The target is a VRR-NUC domain-containing protein.

Target sequence: MKEKTFENKIKGFLKDNNCYFIKYWGGGYFTESGVPDLLVCCNGYFLGLEIKADNGIVSDLQKYNIEQIKKAGGMAMVVYPKDFDRLKELIRRLNNE

Starting antibody Fv, with VH and VL each numbered sequentially: VH: EVQLQESGPSLVKPSQTLSLTCSVTGDDIDLFYYSWIRKFPGNKLEYMGYIQDSKHAYYHPSLKSRISITRDTSKNQYYLQLNSVTTEDTATYYCASFLMTVWGAGTTVTVSS VL: DIVLTQSPATLSVTPGDSVSLSCRASQSYYNRLHWYQQKSHESPRLLIKYVSKRMSGIPSRFSGSGSGTDFTLSINSVETEDFGMYFCQQDYGRLLTFGGGTKLEIK

In silico complex, binder last:
């Protein structure tokens, strides 16, 4: 599955489950590198999602940002297509469902 | 269905380390976060902390110097260690999901000589 | 630091009475206040999330209200099974905080 197709599926699920999110565009000169693709607020909890296609590689900078989010008390995860059901379950639990 | 069960000693001597295990069934502990809570004899509850993953656990400030929460995903268990206990650590200890929608039955630990 | 102050500490009532339990927060964290019940020899049980959302299976005689720093759990027509401890709890950031509890007991 292509990364953009998978990202769109994730966005659809987030919209249907009352999550606020923004797409982080890291390609600009003044933007931070390696920030997760989606920055999500779900029921007051911060969640950074690094979205990968099948066999996509997580860069060292992406790993660093995930670590910093967790150290700050937020949540973050790398999401491959095989992880979509696990992501759905996390969102459901954050919404107390 | 998710079930949590505490296990460990019911009696610990002062200055020793209290060690408890939470066994989780019906859920993969990699999926979500899990916590320890205790209830003192006066019916006061204290959220002790939670574990996010093997590198990230968050603790009540009053316990930070002597608490450790860890996990073993191959056994689907997570653990509490509380060092240098005193009689003030006598309590019923609960494991629970991070948002406390699922609780274990609790295990009572007495700290006494 | 959020301090949750529950009052009264003990409330003695006869079955059939209607009661209100108070929880006051030291700071306003609107909509992140929850209520738990704990009966003797049982684990705590979540009754109400986010001030007023009753959990599935919780009798309609339980209701929550409030805003800002003042919150109330109401029980209309207390039944014998309702006696026990009641805790308010607030979840903000990484630390979850409980109130000191209110004991509901038979008069």
């Amino acid at each position: 599955m292509k990364e953009k197709t998978f990202e769109n599926k994730i966005k659809g699920f987030l919209k249907d489950n009352n999550c606020y999110f923004i797409k982080y565009w890291g390609g600009g000169y003044f933007t931070e590198s390696g920030v997760p693709d989606l920055l999500v607020c779900c029921n007051g909890y911060f969640l950074g999602l690094e979205i990968k296609a099948d066999n996509g590689i997580v860069s060292d900078l992406q790993k660093y940002n995930i670590e910093q989010i967790k150290k700050a008390g937020g949540m973050a995860m790398v999401v491959y297509p095989k992880d979509f059901d696990r992501l759905k379950e996390l969102i459901r639990r954050l919404n107390n469902e | 269905e998710v079930q949590l069960q505490e296990s460990g000693p019911s009696l610990v001597k002062p200055s020793q380390t209290l060690s408890l295990t939470c066994s989780v069934t019906g859920d993969d502990i990699d999926l979500f976060y899990y916590s320890w809570i205790r209830k003192f004899p006066g019916n006061k509850l204290e959220y002790m902390g939670y574990i996010q993953d093997s590198k990230h656990a968050y603790y009540h400030p009053s316990l930070k110097s002597r608490i450790s929460i860890t996990r073993d995903t191959s056994k689907n268990q997570y653990y509490l260690q509380l060092n240098s206990v005193t009689t003030e650590d006598t309590a019923t200890y609960y494991c629970a999901s991070f948002l406390m929608t699922v609780w274990g039955a609790g295990t009572t630990v007495t700290v006494s000589s | 630091d959020i301090v949750l102050t529950q009052s009264p500490a003990t409330l003695s009532v006869t079955p059939g009475d209607s009661v209100s339990l108070s929880c006051r927060a030291s700071q306003s964290y609107y909509n992140r206040l929850h209520w738990y019940q704990q009966k003797s020899h049982e684990s705590p049980r979540l009754l109400i999330k986010y001030v007023s959302k009753r959990m599935s299976g919780i009798p309609s005689r339980f209701s929550g209200s409030g805003s800002g720093t003042d919150f109330t759990l109401s029980i209309n027509s207390v039944e014998t099974e309702d006696f026990g401890m009641y805790f308010c709890q607030q979840d903000y950031g990484r630390l979850l905080t409980f109130g000191g509890g209110t004991k509901l007991e038979i008069k």

All structures and binding changes described here are computed by a model that assesses predicted interfaces; none is measured.

## Trial 1

VH Y58W/VL Y50L is predicted to be harmless, though no improvement, so the starting design remains the current lead. In CDR-H2, tryptophan loses the tyrosine's hydrogen bond to the backbone of target K70. In CDR-L2, leucine cannot make the hydrogen bonds to target N43 and N96, and only grazes N43. New contacts may compensate: VH T101 rests against target N96, and VL K49 bonds to the backbone of target N95.

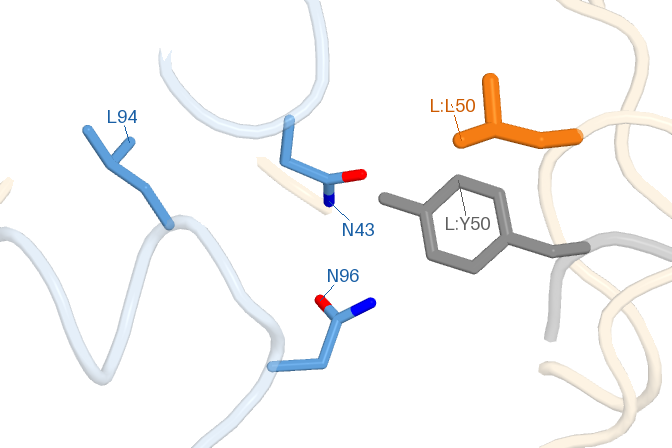
VL Y50L near target N43, L94 and N96, with the old side chain gray, the new one orange and target residues blue. Throughout, dashed lines are the polar contacts of just the one model drawn; a bond that most other predictions lack is treated as absent in the text.

## Trial 2

VH L99G/VL M55R leaves predicted binding about the same and is not kept. Glycine in CDR-H3 trades packing against target Y45 and L94 for a backbone hydrogen bond to target E97, while the CDR-L2 arginine reaches the backbone of target N96. The pose shifts, bringing VH F32, S97 and T101 onto target E97. Meanwhile VL R32 loses its bonds to target N43 and Y45, and VL K49 leaves target N96, so gains and losses seem to cancel.

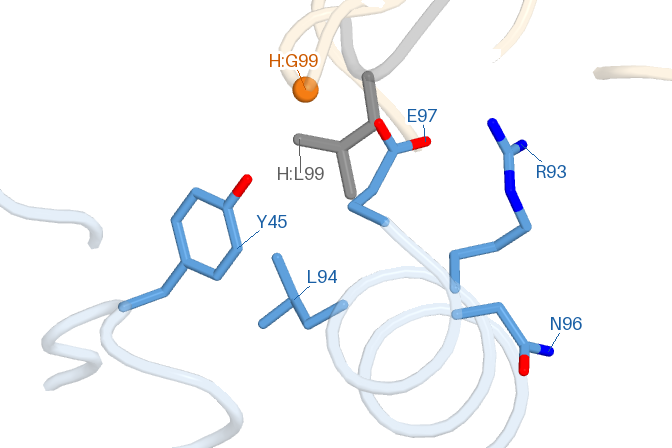
VH L99G with target Y45, R93, L94, N96 and E97.

## Trial 3

VH Y34D/D53Q is strongly disfavored by the calculation, which cannot place the antibody reliably. VH Y34, in CDR-H1, only brushed target R93, whereas VH D53, in CDR-H2, formed a salt bridge with target K70. Neutral glutamine cannot preserve that charge pair, a plausible cost, although either change could be responsible.

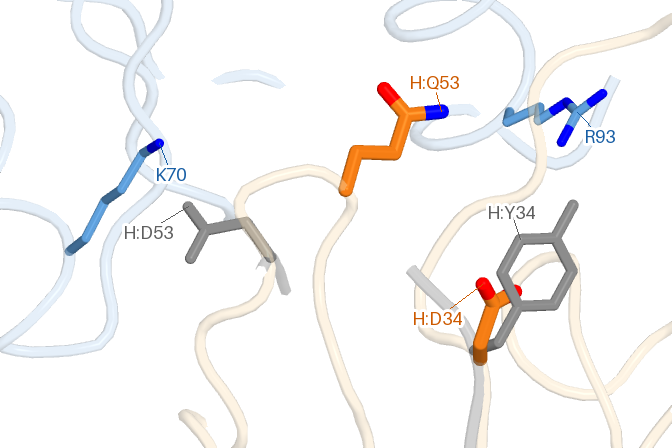
VH D53Q and Y34D overlaid on the earlier design's pose, with target K70 and R93.

## Trial 4

With VH Y33I/VL D91Y, predicted affinity decreases sharply and no dependable pose emerges. VH Y33 lay against M75 on a target strand, and VL D91, in CDR-L3, hydrogen-bonded to target Y45. Isoleucine alters the shape of the first contact, and a bulky ring may crowd the second, but their effects cannot be separated.

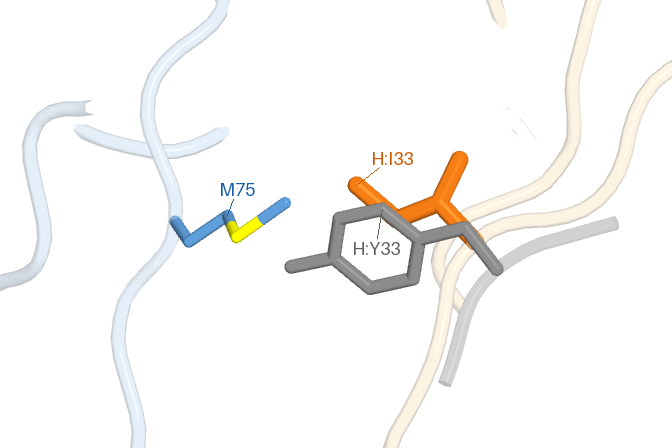
VH Y33I beside target M75.

## Trial 5

VL K49L/Y50F makes binding much less likely, by the model, and leaves the pose uncertain. The framework lysine packed against target N96, and the tyrosine bonded to target N43 and N96. Both replacements are nonpolar, a poor match for asparagines. Since VL Y50 gave up its hydroxyl at no net cost in trial 1, suspicion falls on the lysine's removal or on the combination.

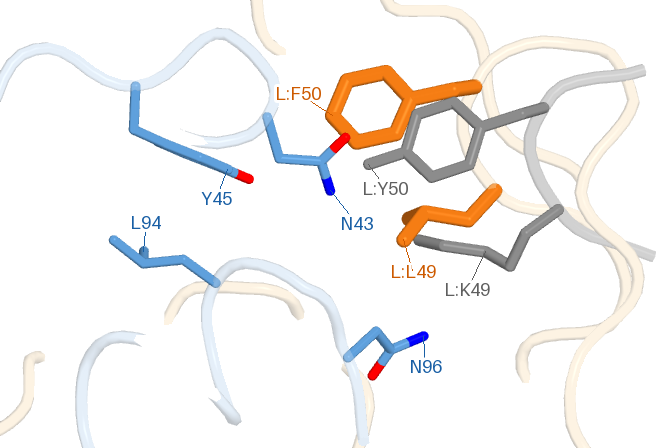
VL Y50F and K49L with target N43, Y45, L94 and N96.

## Trial 6

VH D27Y/Y34H is predicted to be very harmful, with no trustworthy arrangement of the complex. Tyrosine at VH 27 removes a CDR-H1 salt bridge to R93 on a target helix. That looks like the larger sacrifice, given how lightly VH Y34 touched the same arginine, but the histidine may also contribute.

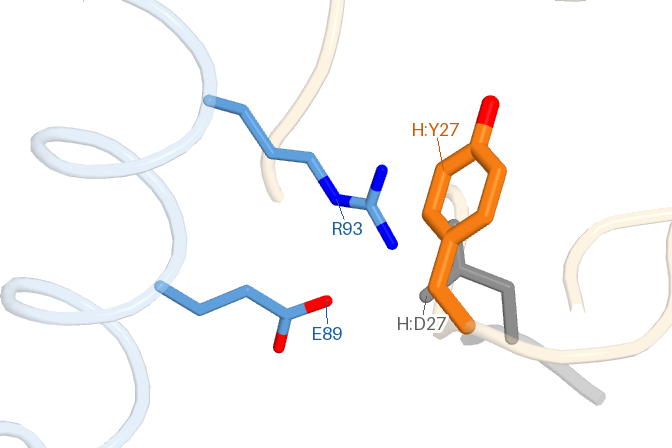
VH D27Y near target E89 and R93.

## Trial 7

Predicted binding is stronger with VH Y33P/Y34R, which becomes the current lead. Proline keeps the packing against target M75, while arginine puts a positive charge near target R93, normally a liability. Elsewhere, VH D30 gains a salt bridge to target R86 and VH Q52 settles against target M75, though VL Y50 loses its bond to target N96. Proline restricts the backbone and may set CDR-H1 in a more suitable shape, but neither change is tested alone.

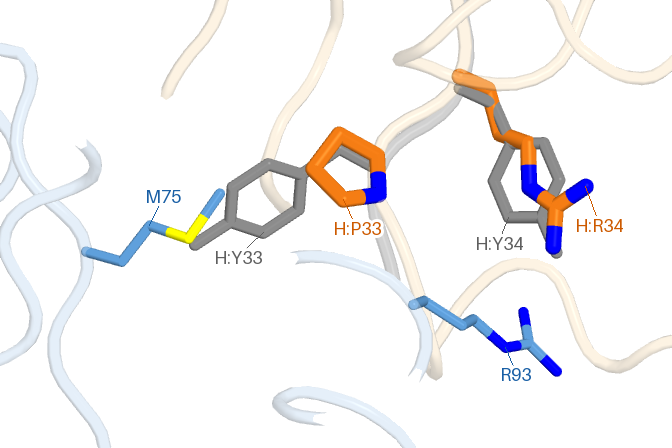
VH Y33P and Y34R with target M75 and R93.

## Trial 8

VH L99G/VL M55R, now tried on the reworked CDR-H1, is favored by the calculation and joins the current lead. Glycine again exchanges packing on target Y45 for a backbone bond to target E97, and arginine bonds to the backbone of target N96, where methionine had no lasting contact. VH D28 gains a salt bridge to target R86, and VH L31 packs against target E89 and L90. These gains apparently outweigh VH F32 leaving target L94 and VH Y58 leaving target K70 and G73. The same pair made no difference in trial 2, so its value depends on the surrounding sequence.

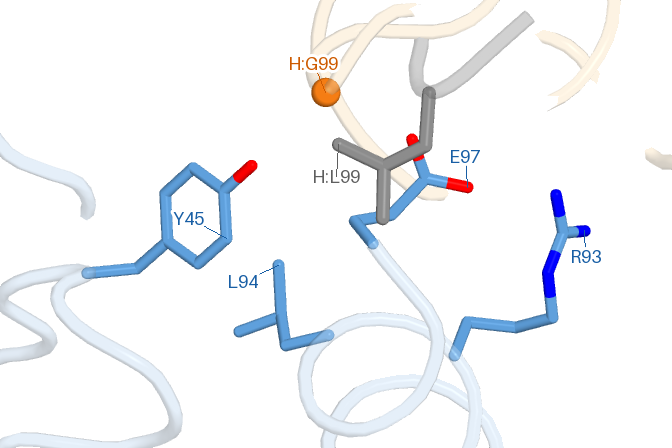
VH L99G with target Y45, R93, L94 and E97.

## Trial 9

For VH D53Q/H56E, predicted affinity falls steeply, and the model settles on no reliable pose. The aspartate paired with target K70, while the histidine packed against that lysine and bonded to target E67. Glutamate at VH 56 could repel E67. Both variants carrying VH D53Q fare very poorly, which suggests that the salt bridge matters, although each has a second change.

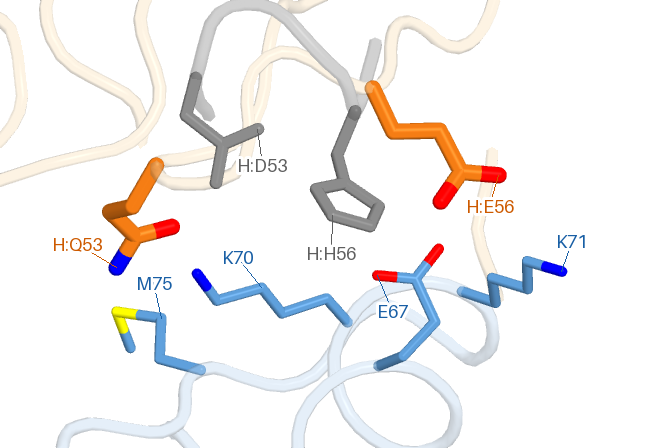
VH D53Q and H56E laid onto the earlier design's pose, with target E67, K70, K71 and M75.

## Trial 10

The calculation heavily disfavors VH S97Q/VL R55P. In CDR-H3, glutamine retains the serine's bond to target E97 and adds one to target R93, and VL K53 picks up target N43. Proline, however, abandons the arginine's bond to the backbone of target N96 and may distort CDR-L2. The longer glutamine could also fit poorly; extra hydrogen bonds do not ensure a better design.

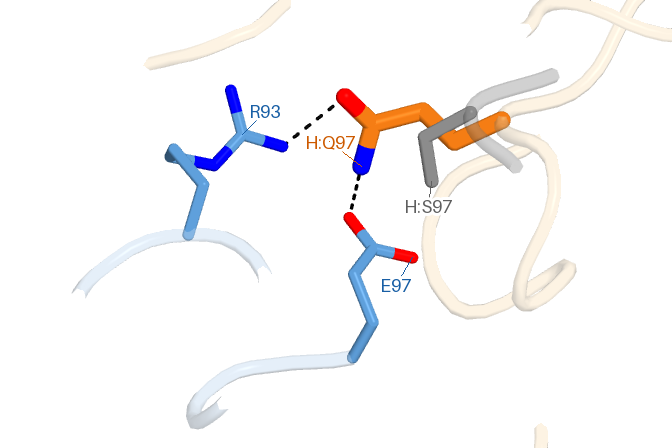
VH S97Q with target R93 and E97.

## Trial 11

VH S54E/VL K53R is predicted to be helpful and is carried into the current lead. VH 54 makes no persistent target contact as either residue. In CDR-L2, arginine hydrogen-bonds to N43 in a target loop, where lysine had no stable partner, and VH F98 gains packing against target M75. Arginine's broad, hydrogen-bonding tip offers the more direct explanation, though the glutamate could act through longer-range electrostatics.

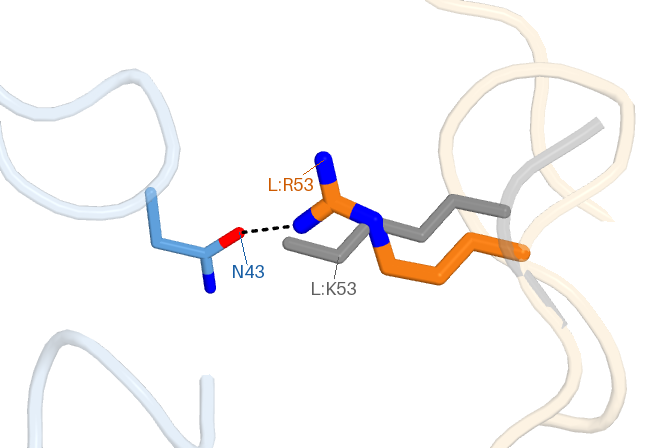
VL K53R beside target N43.

## Trial 12

Predicted binding is far weaker for VH F98E/VL Y50V, and its pose is unresolved. The CDR-H3 phenylalanine covered target Y45 and M75, a largely nonpolar patch where a carboxylate would be costly to bury. Valine also removes the tyrosine's bond to the backbone of target N43. The tolerance of leucine at VL 50 in trial 1 points toward VH F98E, though that was an earlier design.

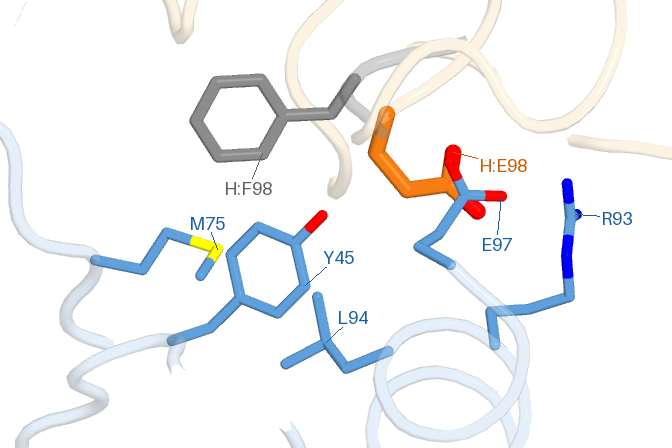
VH F98E placed on the earlier design's pose, with target Y45, M75, R93, L94 and E97.

## Trial 13

VH L31I/VL R94K looks conservative, yet the model finds it much less likely to bind. The CDR-H1 leucine spanned R86, E89, L90 and R93 along a target helix; isoleucine, branching closer to the backbone, reaches only E89 and L90. In CDR-L3, lysine keeps neither the arginine's bond to the backbone of target K71 nor its packing on target G73. Shape seems to matter here beyond charge or hydrophobicity.

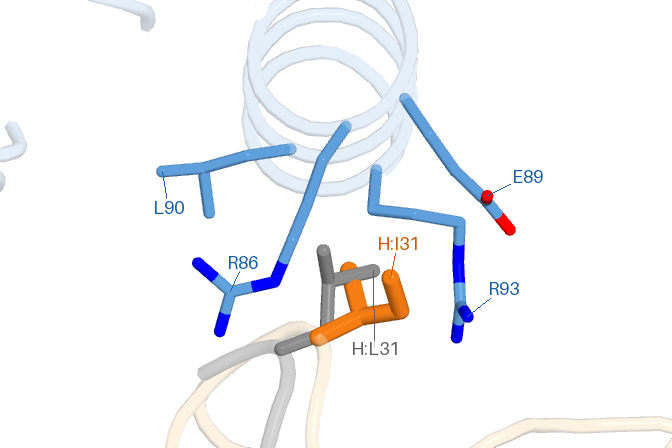
VH L31I with target R86, E89, L90 and R93.

## Trial 14

Predicted affinity is essentially unchanged by VH M100L/VL G93Q, and the current lead stays. VH 100 only skims target E97 as either residue, and VL 93 has no regular contact before or after. A new bond from VL R32 to the backbone of target G44 brings no evident benefit.

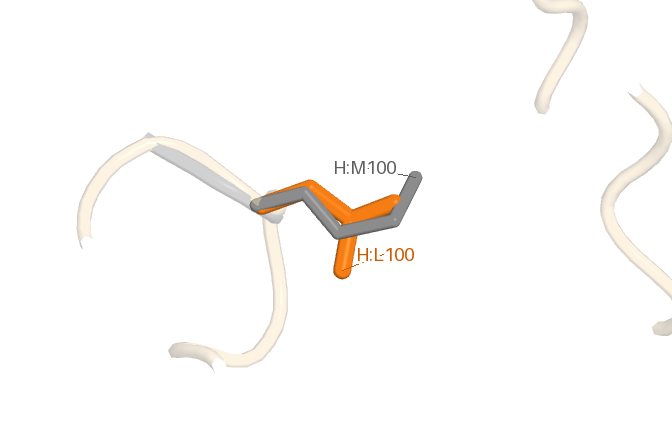
VH M100L, with no target residue close enough to draw.

## Trial 15

VH K55H/H56W is predicted to be harmful. VH 55 loses its faint contact with target E67. Tryptophan at VH 56 packs against target K70 and K71 and bonds to the K70 backbone, but forfeits the histidine's bond to target E67. With both CDR-H2 positions disengaged from that glutamate, the added packing appears to be insufficient compensation.

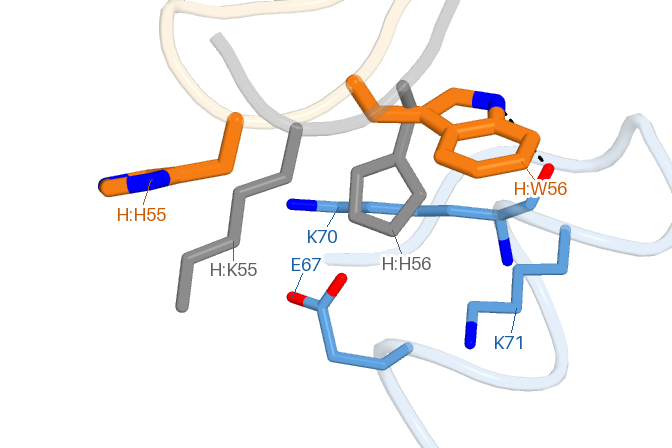
VH H56W and K55H with target E67, K70 and K71.

## Trial 16

Predicted affinity decreases with VH F32L/VL R94H. Leucine keeps the phenylalanine's contacts with target L90, R93 and E97 and adds L94. Histidine preserves the bond to the backbone of target K71 but no longer packs on target G73. VL R32 gains a bond to the backbone of target G44, while VH F98 slips off target M75. The lost packing may explain the decline, though the contacts do not single out either change.

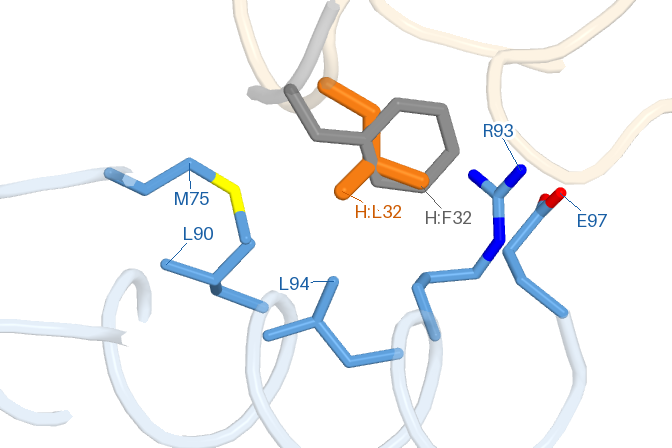
VH F32L with target M75, L90, R93, L94 and E97.

## Trial 17

VH A57T/VL D91S is neutral in the calculation and is not adopted. Neither position engages the target consistently, before or after, and VL R32 again gains a bond to the backbone of target G44. VL D91 bonded to target Y45 in the starting design but no longer does in the current lead, which may be why it is replaceable.

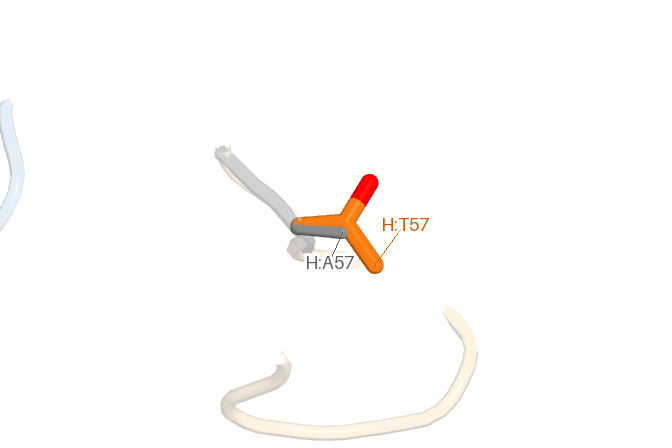
VH A57T, with no target residue near enough to show.

## What this target wants

The best design overall comes from trial 11 and carries VH Y33P/Y34R/S54E/L99G and VL K53R/M55R. Its predicted binding is far stronger than the starting design's, and its interface is modelled with confidence.

Final sequence: VH: EVQLQESGPSLVKPSQTLSLTCSVTGDDIDLFPRSWIRKFPGNKLEYMGYIQDEKHAYYHPSLKSRISITRDTSKNQYYLQLNSVTTEDTATYYCASFGMTVWGAGTTVTVSS VL: DIVLTQSPATLSVTPGDSVSLSCRASQSYYNRLHWYQQKSHESPRLLIKYVSRRRSGIPSRFSGSGSGTDFTLSINSVETEDFGMYFCQQDYGRLLTFGGGTKLEIK

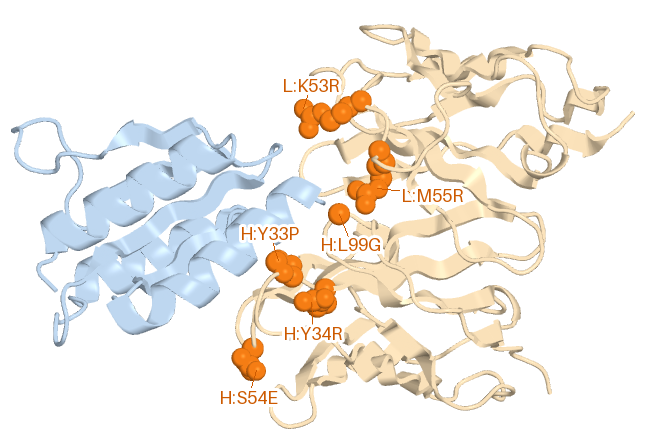
The final complex, with the target pale blue, the binder pale orange and side chains that differ from the start as orange spheres.

The predictions favor acidic side chains facing the target's basic helix residues: VH D27 opposite R93, VH D28 and D30 opposite R86, and VH D53 opposite K70. They also favor well-fitted nonpolar groups, with VH L31 and F32 around target L90, VH P33 on target M75, and VH F98 across target Y45 and M75.

Polar sites suit hydrogen-bonding partners. VH H56 meets target E67, while VH S97, VH T101 and the backbone of VH G99 surround target E97. VL K49 reaches target Y45 and E97, VL Y50 and R53 engage target N43, and arginines at VL 55 and 94 bond to the backbones of target N96 and K71, respectively.

The model disfavors variants that remove the salt bridges to target K70 or R93, put a charge on the Y45/M75 patch, lose the bond to target E67, or replace VL R55 or R94. Because every trial pairs two changes, these preferences are inferences, and a change that is neutral in one design can be worth trying again once the interface has moved.